Minibinder design against the chaperone modulator CbpM

A phenylalanine is the only aromatic residue in the binding site on the target, the chaperone modulator CbpM from Luteolibacter. It sits on a largely helical surface, among leucines and charged side chains. Every structure here is predicted, and every outcome is computed from those models, not measured.

Target sequence, possibly a single domain of the protein: MNSDSEPADGELLDLEAASRLCGLPSEMIVEFTRTKVISVVRGGEPESLAFDSVCLHRLRKIEALHHDLSMTPKSIHFVMDLLDRLESAERELRMMRERLR

Starting minibinder, 66 residues: SAEELERLIELLRAIIAEGVERGLSPRVLRWLLERQLRRMRRSFPGRAERIEAFGEAVRAAIAELD

Predicted structure:
């Protein structure tokens, strides 16, 4: 009982598929991988990029900032850093709670 | 758990203040706030009253930037 988690997350998507699923221009996604807003599973030339489910969740957040709020890539980079700091704090607190059980 | 929530609240307050200093628009600040409030509601379901009170205070502060 268990192991219901995450089987579909094993698939990797190429740049074209990630662009299509997340609604972002491919060149914008490349820019985010180059500036390390997105940490891809496989880097290098755009044709070699590979995206997992973590990357896709981050691209969805970026899409919201880009389309709904009309943000530039630079401003998106800043906000994603703020979100990462918040999420790290949440994770740290959760891990401390689990350890103290 | 209440201490955990208060630590997250203080961090979010600081991050919103940093966003204001960096010139993020009220629209972006509200997006960030509401996103984080939704996450806090999920993580601390028994603390809704505290979370909503905090959210209202920050919404009012952001509204003054408009």
């Amino acid at each position: 009982m268990n192991s219901d988690s995450e089987p579909a997350d094993g698939e990797l998507l190429d740049l074209e598929a990630a662009s299509r699923l997340c609604g972002l221009p491919s060149e914008m996604i490349v820019e985010f991988t180059r500036t390390k807003v997105i940490s891809v599973v496989r880097g290098g030339e755009p044709e070699s990029l590979a995206f997992d489910s973590v990357c896709l969740h981050r691209l969805r957040k970026i899409e919201a900032l880009h389309h709904d709020l009309s943000m530039t890539p630079k401003s998106i980079h800043f906000v994603m850093d703020l979100l990462d700091r918040l999420e790290s704090a949440e994770r740290e607190l959760r891990m401390m709670r689990e350890r103290l059980r | 758990s209440a201490e955990e929530l208060e630590r997250l609240i203080e961090l979010l307050r600081a991050i919103i203040a940093e966003g204001v200093e960096r010139g993020l628009s009220p629209r972006v600040l509200r997006w960030l706030l509401e996103r984080q409030l939704r996450r806090m509601r999920r993580s601390f379901p028994g603390r809704a009253e505290r979370i909503e009170a905090f959210g209202e205070a920050v919404r009012a502060a952001i509204a003054e930037l408009d």

The binder's first helix runs along the target from F78 to R97, while its second reaches target residues from K61 to E90. All changes are made in the binder, each round starting from the best design so far.

Round 1 combines L12V in the first helix with V28E, W31I and R39K in the second. L12 touches target L86, V28 meets target L69 and M71, W31 lies against target L65, L69 and L83, and R39 forms a salt bridge with target E90. Predicted affinity decreases, and the variant has no reliable placement on the target. A charge among nonpolar side chains and the loss of a broad ring are both plausible causes.

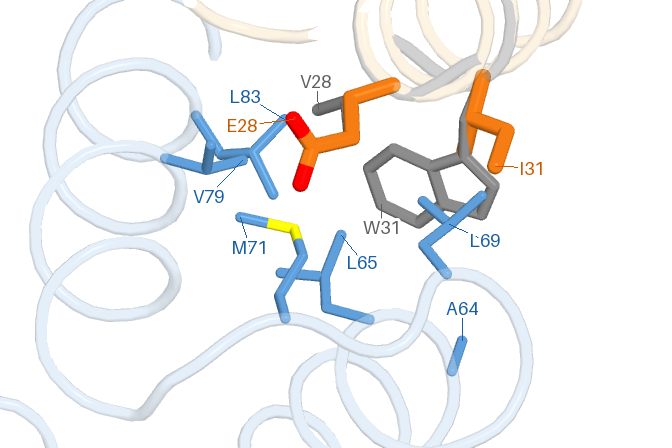
W31I and V28E laid onto the earlier pose, with old side chains gray, new ones orange and target residues, including L65, L69, M71 and L83, blue. These views use one predicted model apiece and draw its polar contacts as dashes; some don't hold up in repeat predictions, and the text doesn't count them.

Round 2 makes R39H alone, replacing the arginine that rests on target E90 and pairs with its charge. The design ranks worse. Its bound position is uncertain, but histidine is shorter and mostly neutral, so it probably cannot keep the salt bridge.

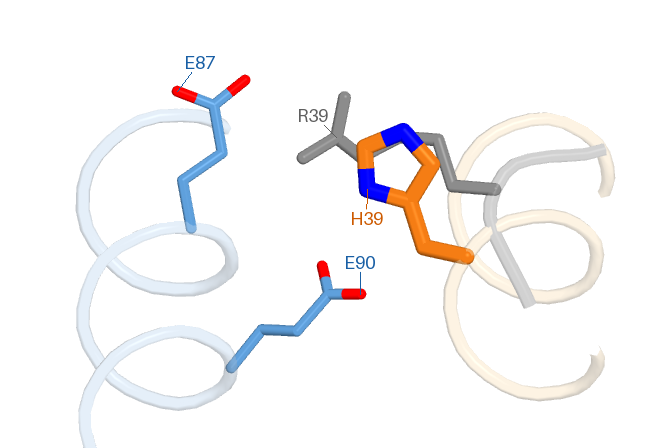
R39H beside target E87 and E90.

Round 3 brings E18D, R35Y and R39M. The old residues form salt bridges with target R85, E87 and E90, respectively; E18 also touches target F78, and R35 lies on target L83, near K61. The modelled interaction gets weaker, with no dependable pose to inspect. Disturbing several charge pairs at once may be responsible.

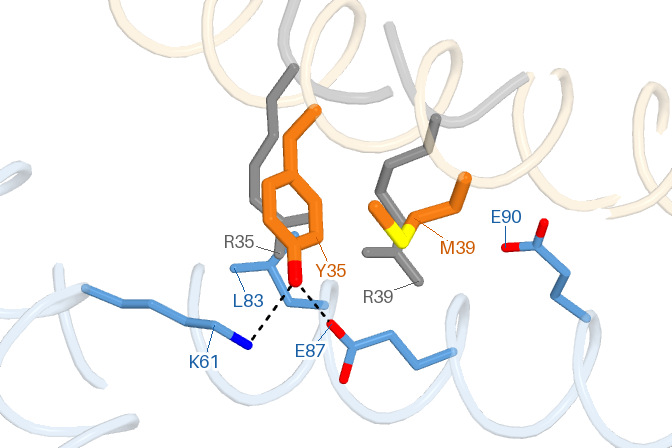
R35Y and R39M with target K61, L83, E87 and E90.

Round 4 tries I15L, R27Y and Q36V. In the first helix, I15 sits against target L82, R85 and L86; in the second, R27 touches target L69 and Q36 touches target L86. This variant is predicted to bind worse, so the starting design stays. The complex is too uncertain to show which change matters.

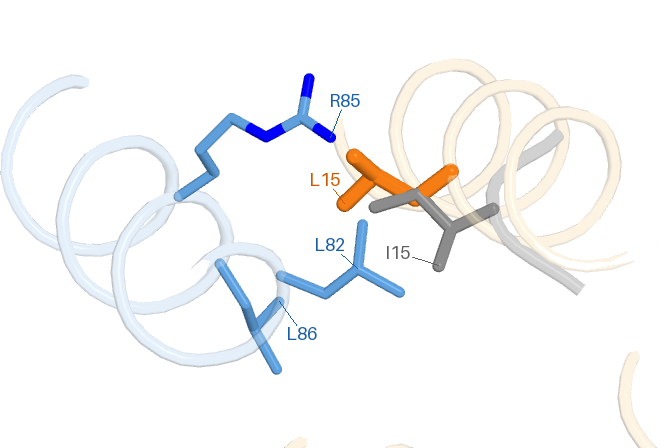
I15L near target L82, R85 and L86.

Round 5 makes the single change I15A, at the isoleucine facing target L82, R85 and L86. Predicted affinity increases greatly, and I15A is carried forward. A15 keeps only the contact with target L86, while binder L11 and L12 lose that leucine and binder L8 loses target A89. Lost contacts do not explain a gain. Perhaps isoleucine crowds the interface, and alanine, which is small and favors helices, lets the binder settle more comfortably.

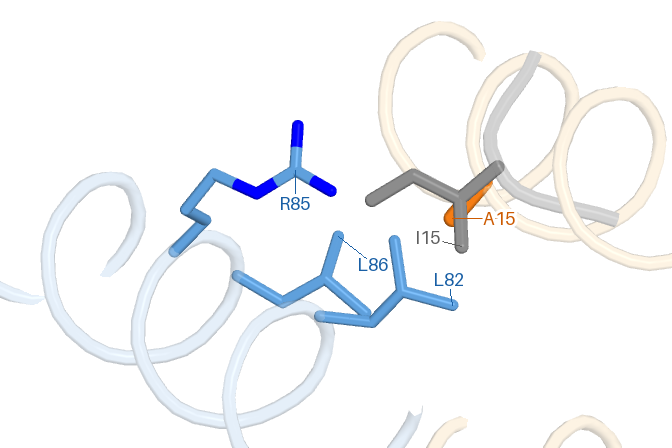
I15A near target L82, R85 and L86.

Round 6 introduces G19F, R35Y and Q36W. G19, in the first helix, only grazes target F78; R35 contacts target L83 and E87, and Q36 rests on target L86. The result ranks far worse than the best design so far and cannot be placed with confidence. Three added aromatic rings may be more than the interface can accommodate.

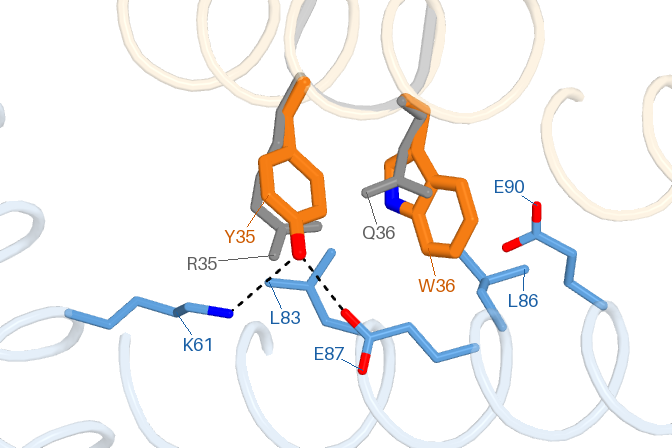
Q36W and R35Y among target K61, L83, L86, E87 and E90.

Round 7 groups E3N, A15V, E18F and R27K. E3 has no lasting partner, A15 touches target L86, E18 meets target F78 and R85, and R27 lies on target L69 while hydrogen-bonding to the backbone of target D68. The modelled interaction gets much weaker, and no clear pose emerges. Valine restores a branched side chain at position 15, which fits the crowding idea, though removing the acid that pairs with target R85 could matter as much.

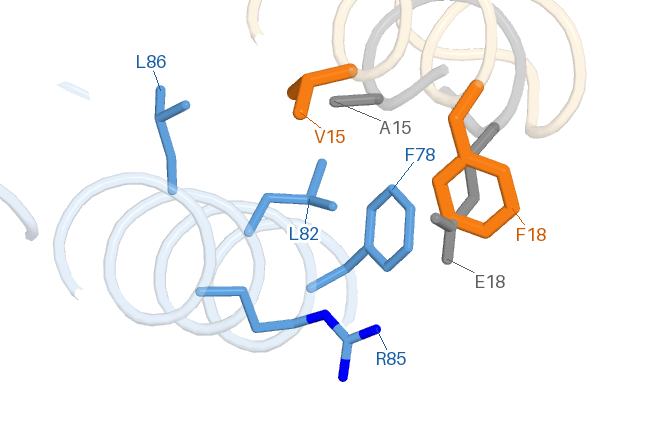
E18F and A15V with target F78, L82, R85 and L86.

Round 8 tests R22L, R35K, Q36Y and S43T. R22 leans on target F78, R35 on target L83 and E87, and Q36 on target L86, while S43 makes no consistent contact. Predicted affinity decreases sharply. Without a trustworthy pose the cause stays open, although lysine would keep a positive charge near target K61 and tyrosine would add bulk at target L86.

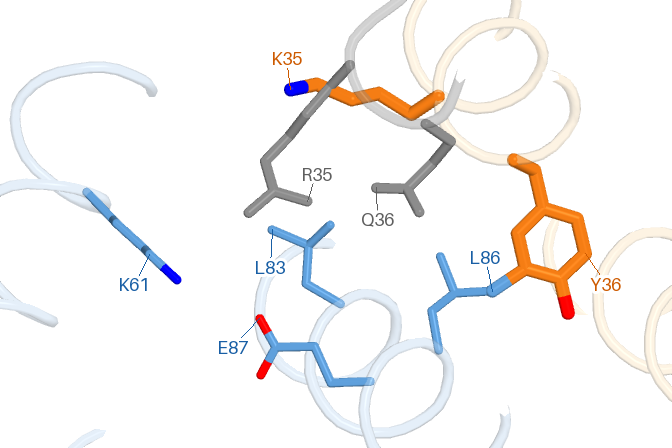
R35K and Q36Y beside target K61, L83, L86 and E87.

Round 9 makes R7N, L8H, L32N and R35L. R7 touches target L93, L8 touches target E90 and L93, L32 brushes target L82 and L83, and R35 pairs with target E87. The design is predicted to bind far worse, and its placement is unresolved. One possible cost is asparagine at position 32, where a polar amide would face leucines that offer it no side-chain hydrogen bonds.

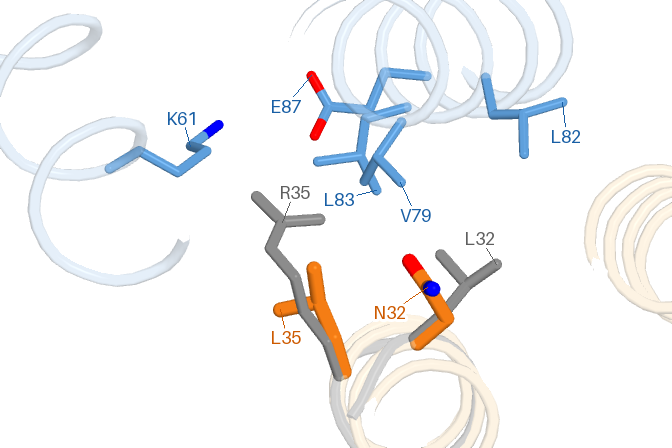
R35L and L32N laid onto the earlier pose, with target K61, V79, L82, L83 and E87.

Round 10 combines L24V, R35H and S43N. L24, in the loop between the first two helices, covers target F78 and V79; R35 meets target L83 and E87, and S43 has no regular partner. This variant ranks far worse, with no convincing bound arrangement. Valine may fall short of the nonpolar patch, and histidine would probably give up the salt bridge.

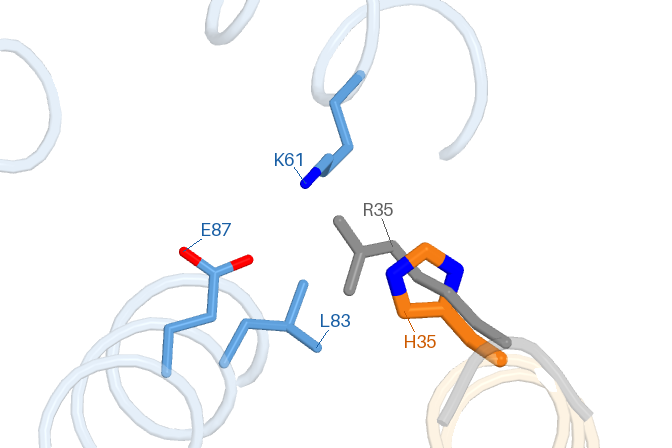
R35H with target K61, L83 and E87.

Round 11 changes only the first-helix leucine that lies on target E90 and L93, with L8Q. Predicted affinity is about the same, and the change is not kept. Q8 makes only glancing contact with those residues, while binder A15 picks up target L82. Position 8 apparently does not need a hydrophobic side chain.

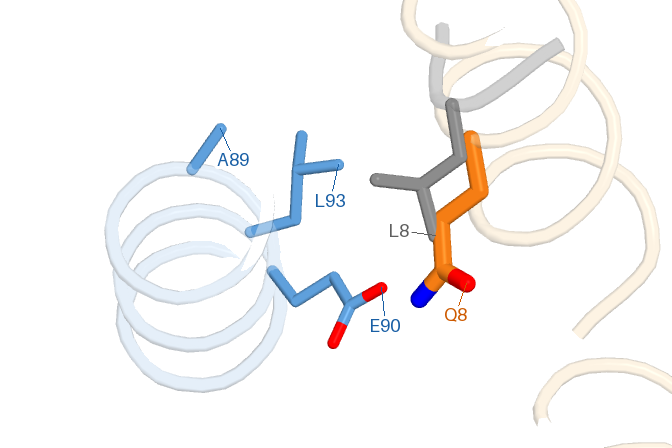
L8Q near target A89, E90 and L93.

Round 12 replaces the same leucine, next to target E90 and L93, with L8F. The modelled interaction gets much weaker. F8 still lies against both residues, so the contacts do not account for the drop. A rigid ring may fit poorly where leucine and flexible glutamine are tolerated.

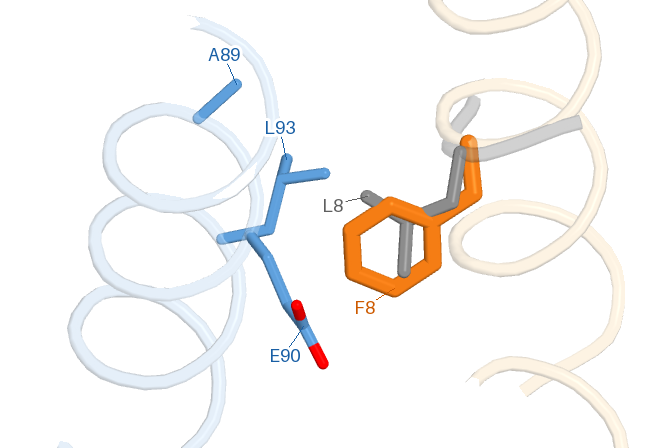
L8F near target A89, E90 and L93.

Round 13 joins L8Y, R22H and R39A. Beforehand, L8 touches target E90 and L93, R22 touches target F78, and R39 pairs with target E90. Predicted affinity decreases steeply. Y8 and H22 keep their predecessors' partners, but A39 loses the salt bridge. Both an aromatic at position 8 and the loss of R39 are unfavorable as single changes, so either may contribute here.

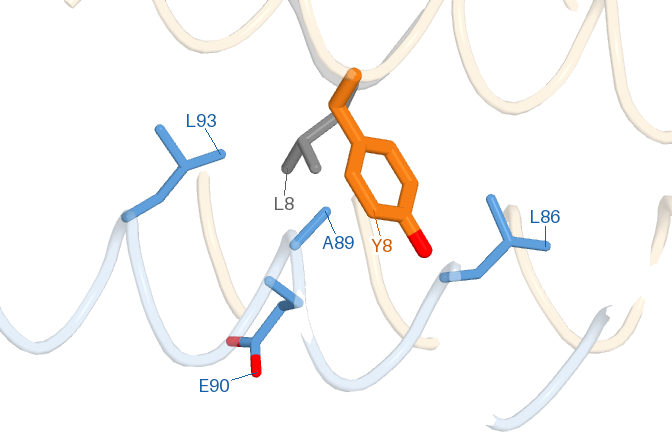
L8Y with target L86, A89, E90 and L93.

Round 14 brings G19L, R22A, L24F and A48P. G19 skims target F78, R22 rests on it, and L24 contacts target F78 and V79; A48, in the third helix, has no stable target contact. The design is predicted to bind better, and all four changes are kept. L19 now lies against target F78 and L82, A22 still touches F78, and F24 spans target S75, F78 and V79. P48 gains no partner. Binder A15 reaches target L82, and binder E18 leaves target F78. A fuller nonpolar enclosure of the target's phenylalanine is a likely reason, though no single change can take the credit.

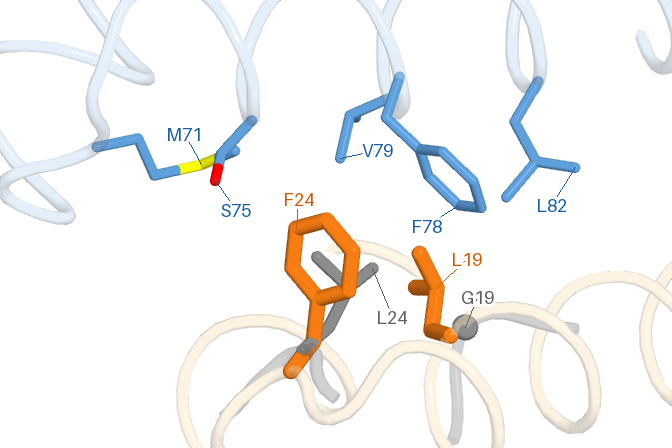
L24F and G19L with target M71, S75, F78, V79 and L82.

Round 15 makes R38E, reversing a second-helix charge that has no persistent target contact. The variant ranks worse. E38 finds no partner either, while binder E18 gains target L82 and binder R35 slips off target L83. These shifts offer no clear explanation.

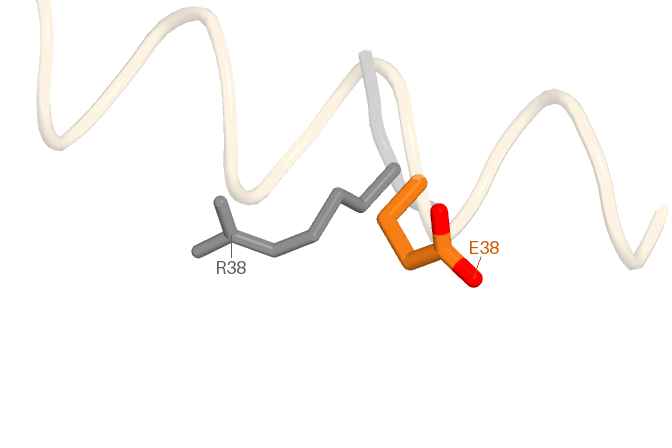
R38E, with no target residue close enough to draw.

Round 16 tries E4L near the start of the first helix, where the glutamate touches target R97 and forms a salt bridge with it. The modelled interaction is essentially unchanged, and E4 stays. L4 lies against target L93 and R97, so nonpolar contact may roughly repay the lost charge pair.

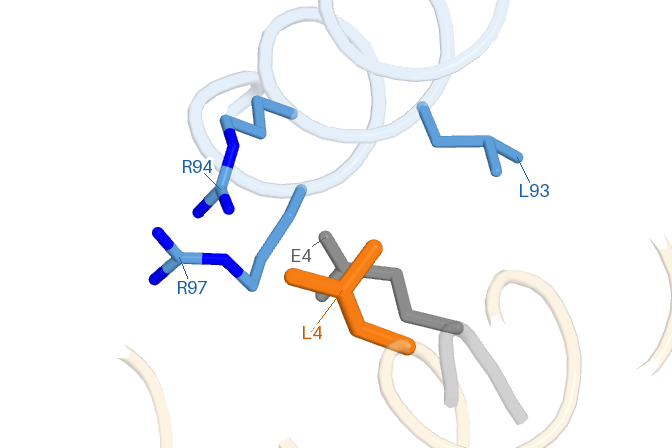
E4L beside target L93, R94 and R97.

Round 17 combines R7E, L8Q and R35D. R7 touches target L93, and L8 touches target E90 and L93. R35 lies on target L83 and pairs with E87, but is also close to the like charge of target K61. Predicted affinity increases, and all three changes are kept. E7 forms a salt bridge with target R97, D35 forms one with target K61, and Q8 rests on target E90. Binder E4 now pairs with target R94, binder L11 gains target A89 and E90, and binder A15 loses target L86. Since L8Q alone is neutral on an earlier design, better charge matching is the likely cause, though the two reversals are not tested separately.

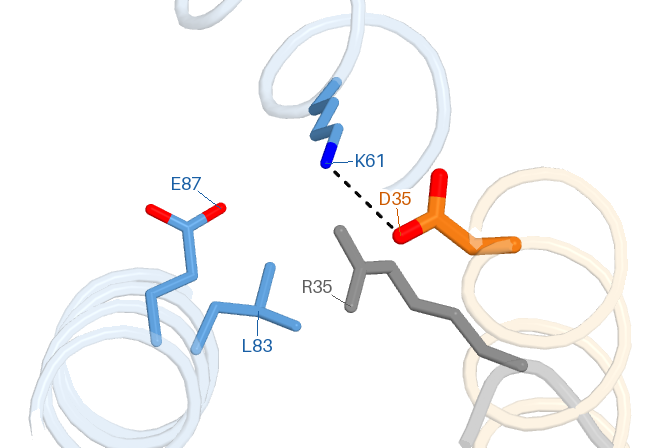
R35D with target K61, L83 and E87.

The round 17 design is the best overall and ranks far better than the start, with a confidently predicted interface. It carries R7E, L8Q, I15A, G19L, R22A, L24F, R35D and A48P.

Final sequence: SAEELEEQIELLRAAIAELVEAGFSPRVLRWLLEDQLRRMRRSFPGRPERIEAFGEAVRAAIAELD

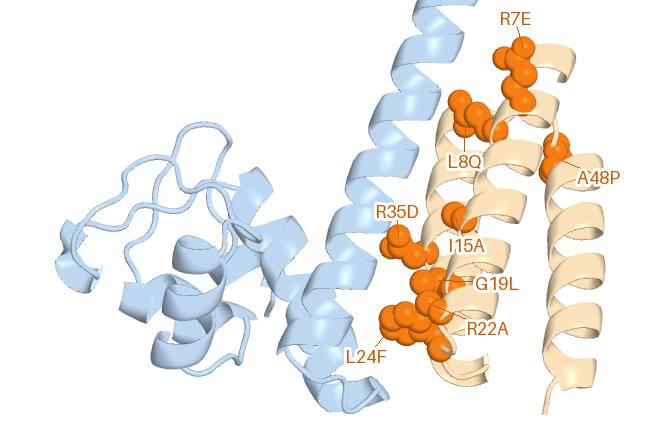
The final complex, with the target pale blue, the binder pale orange and side chains that differ from the start as orange spheres.

The predictions favor a binder that covers the target's nonpolar surface without crowding it. Binder L19, A22 and F24 surround target F78, while V28, W31 and L32 cover the patch formed by target L65, L69, M71 and L83, and binder L11 lies along target L86 to L93. Position 15 does best with a small side chain: alanine there is the only gain traced to a single change.

Around this core, the predictions favor complementary charges: acids at binder positions 3, 4 and 7 for target R94 and R97, E18 for target R85, D35 for target K61, and R39 for target E90. Position 4 also tolerates leucine, and position 8 accepts leucine or glutamine. The models disfavor an aromatic ring at position 8, bulk at 15, glutamate at 38 and the loss of R39. Polar residues at 28 or 32 and large rings at 36 also look unpromising, although that evidence comes only from combined changes.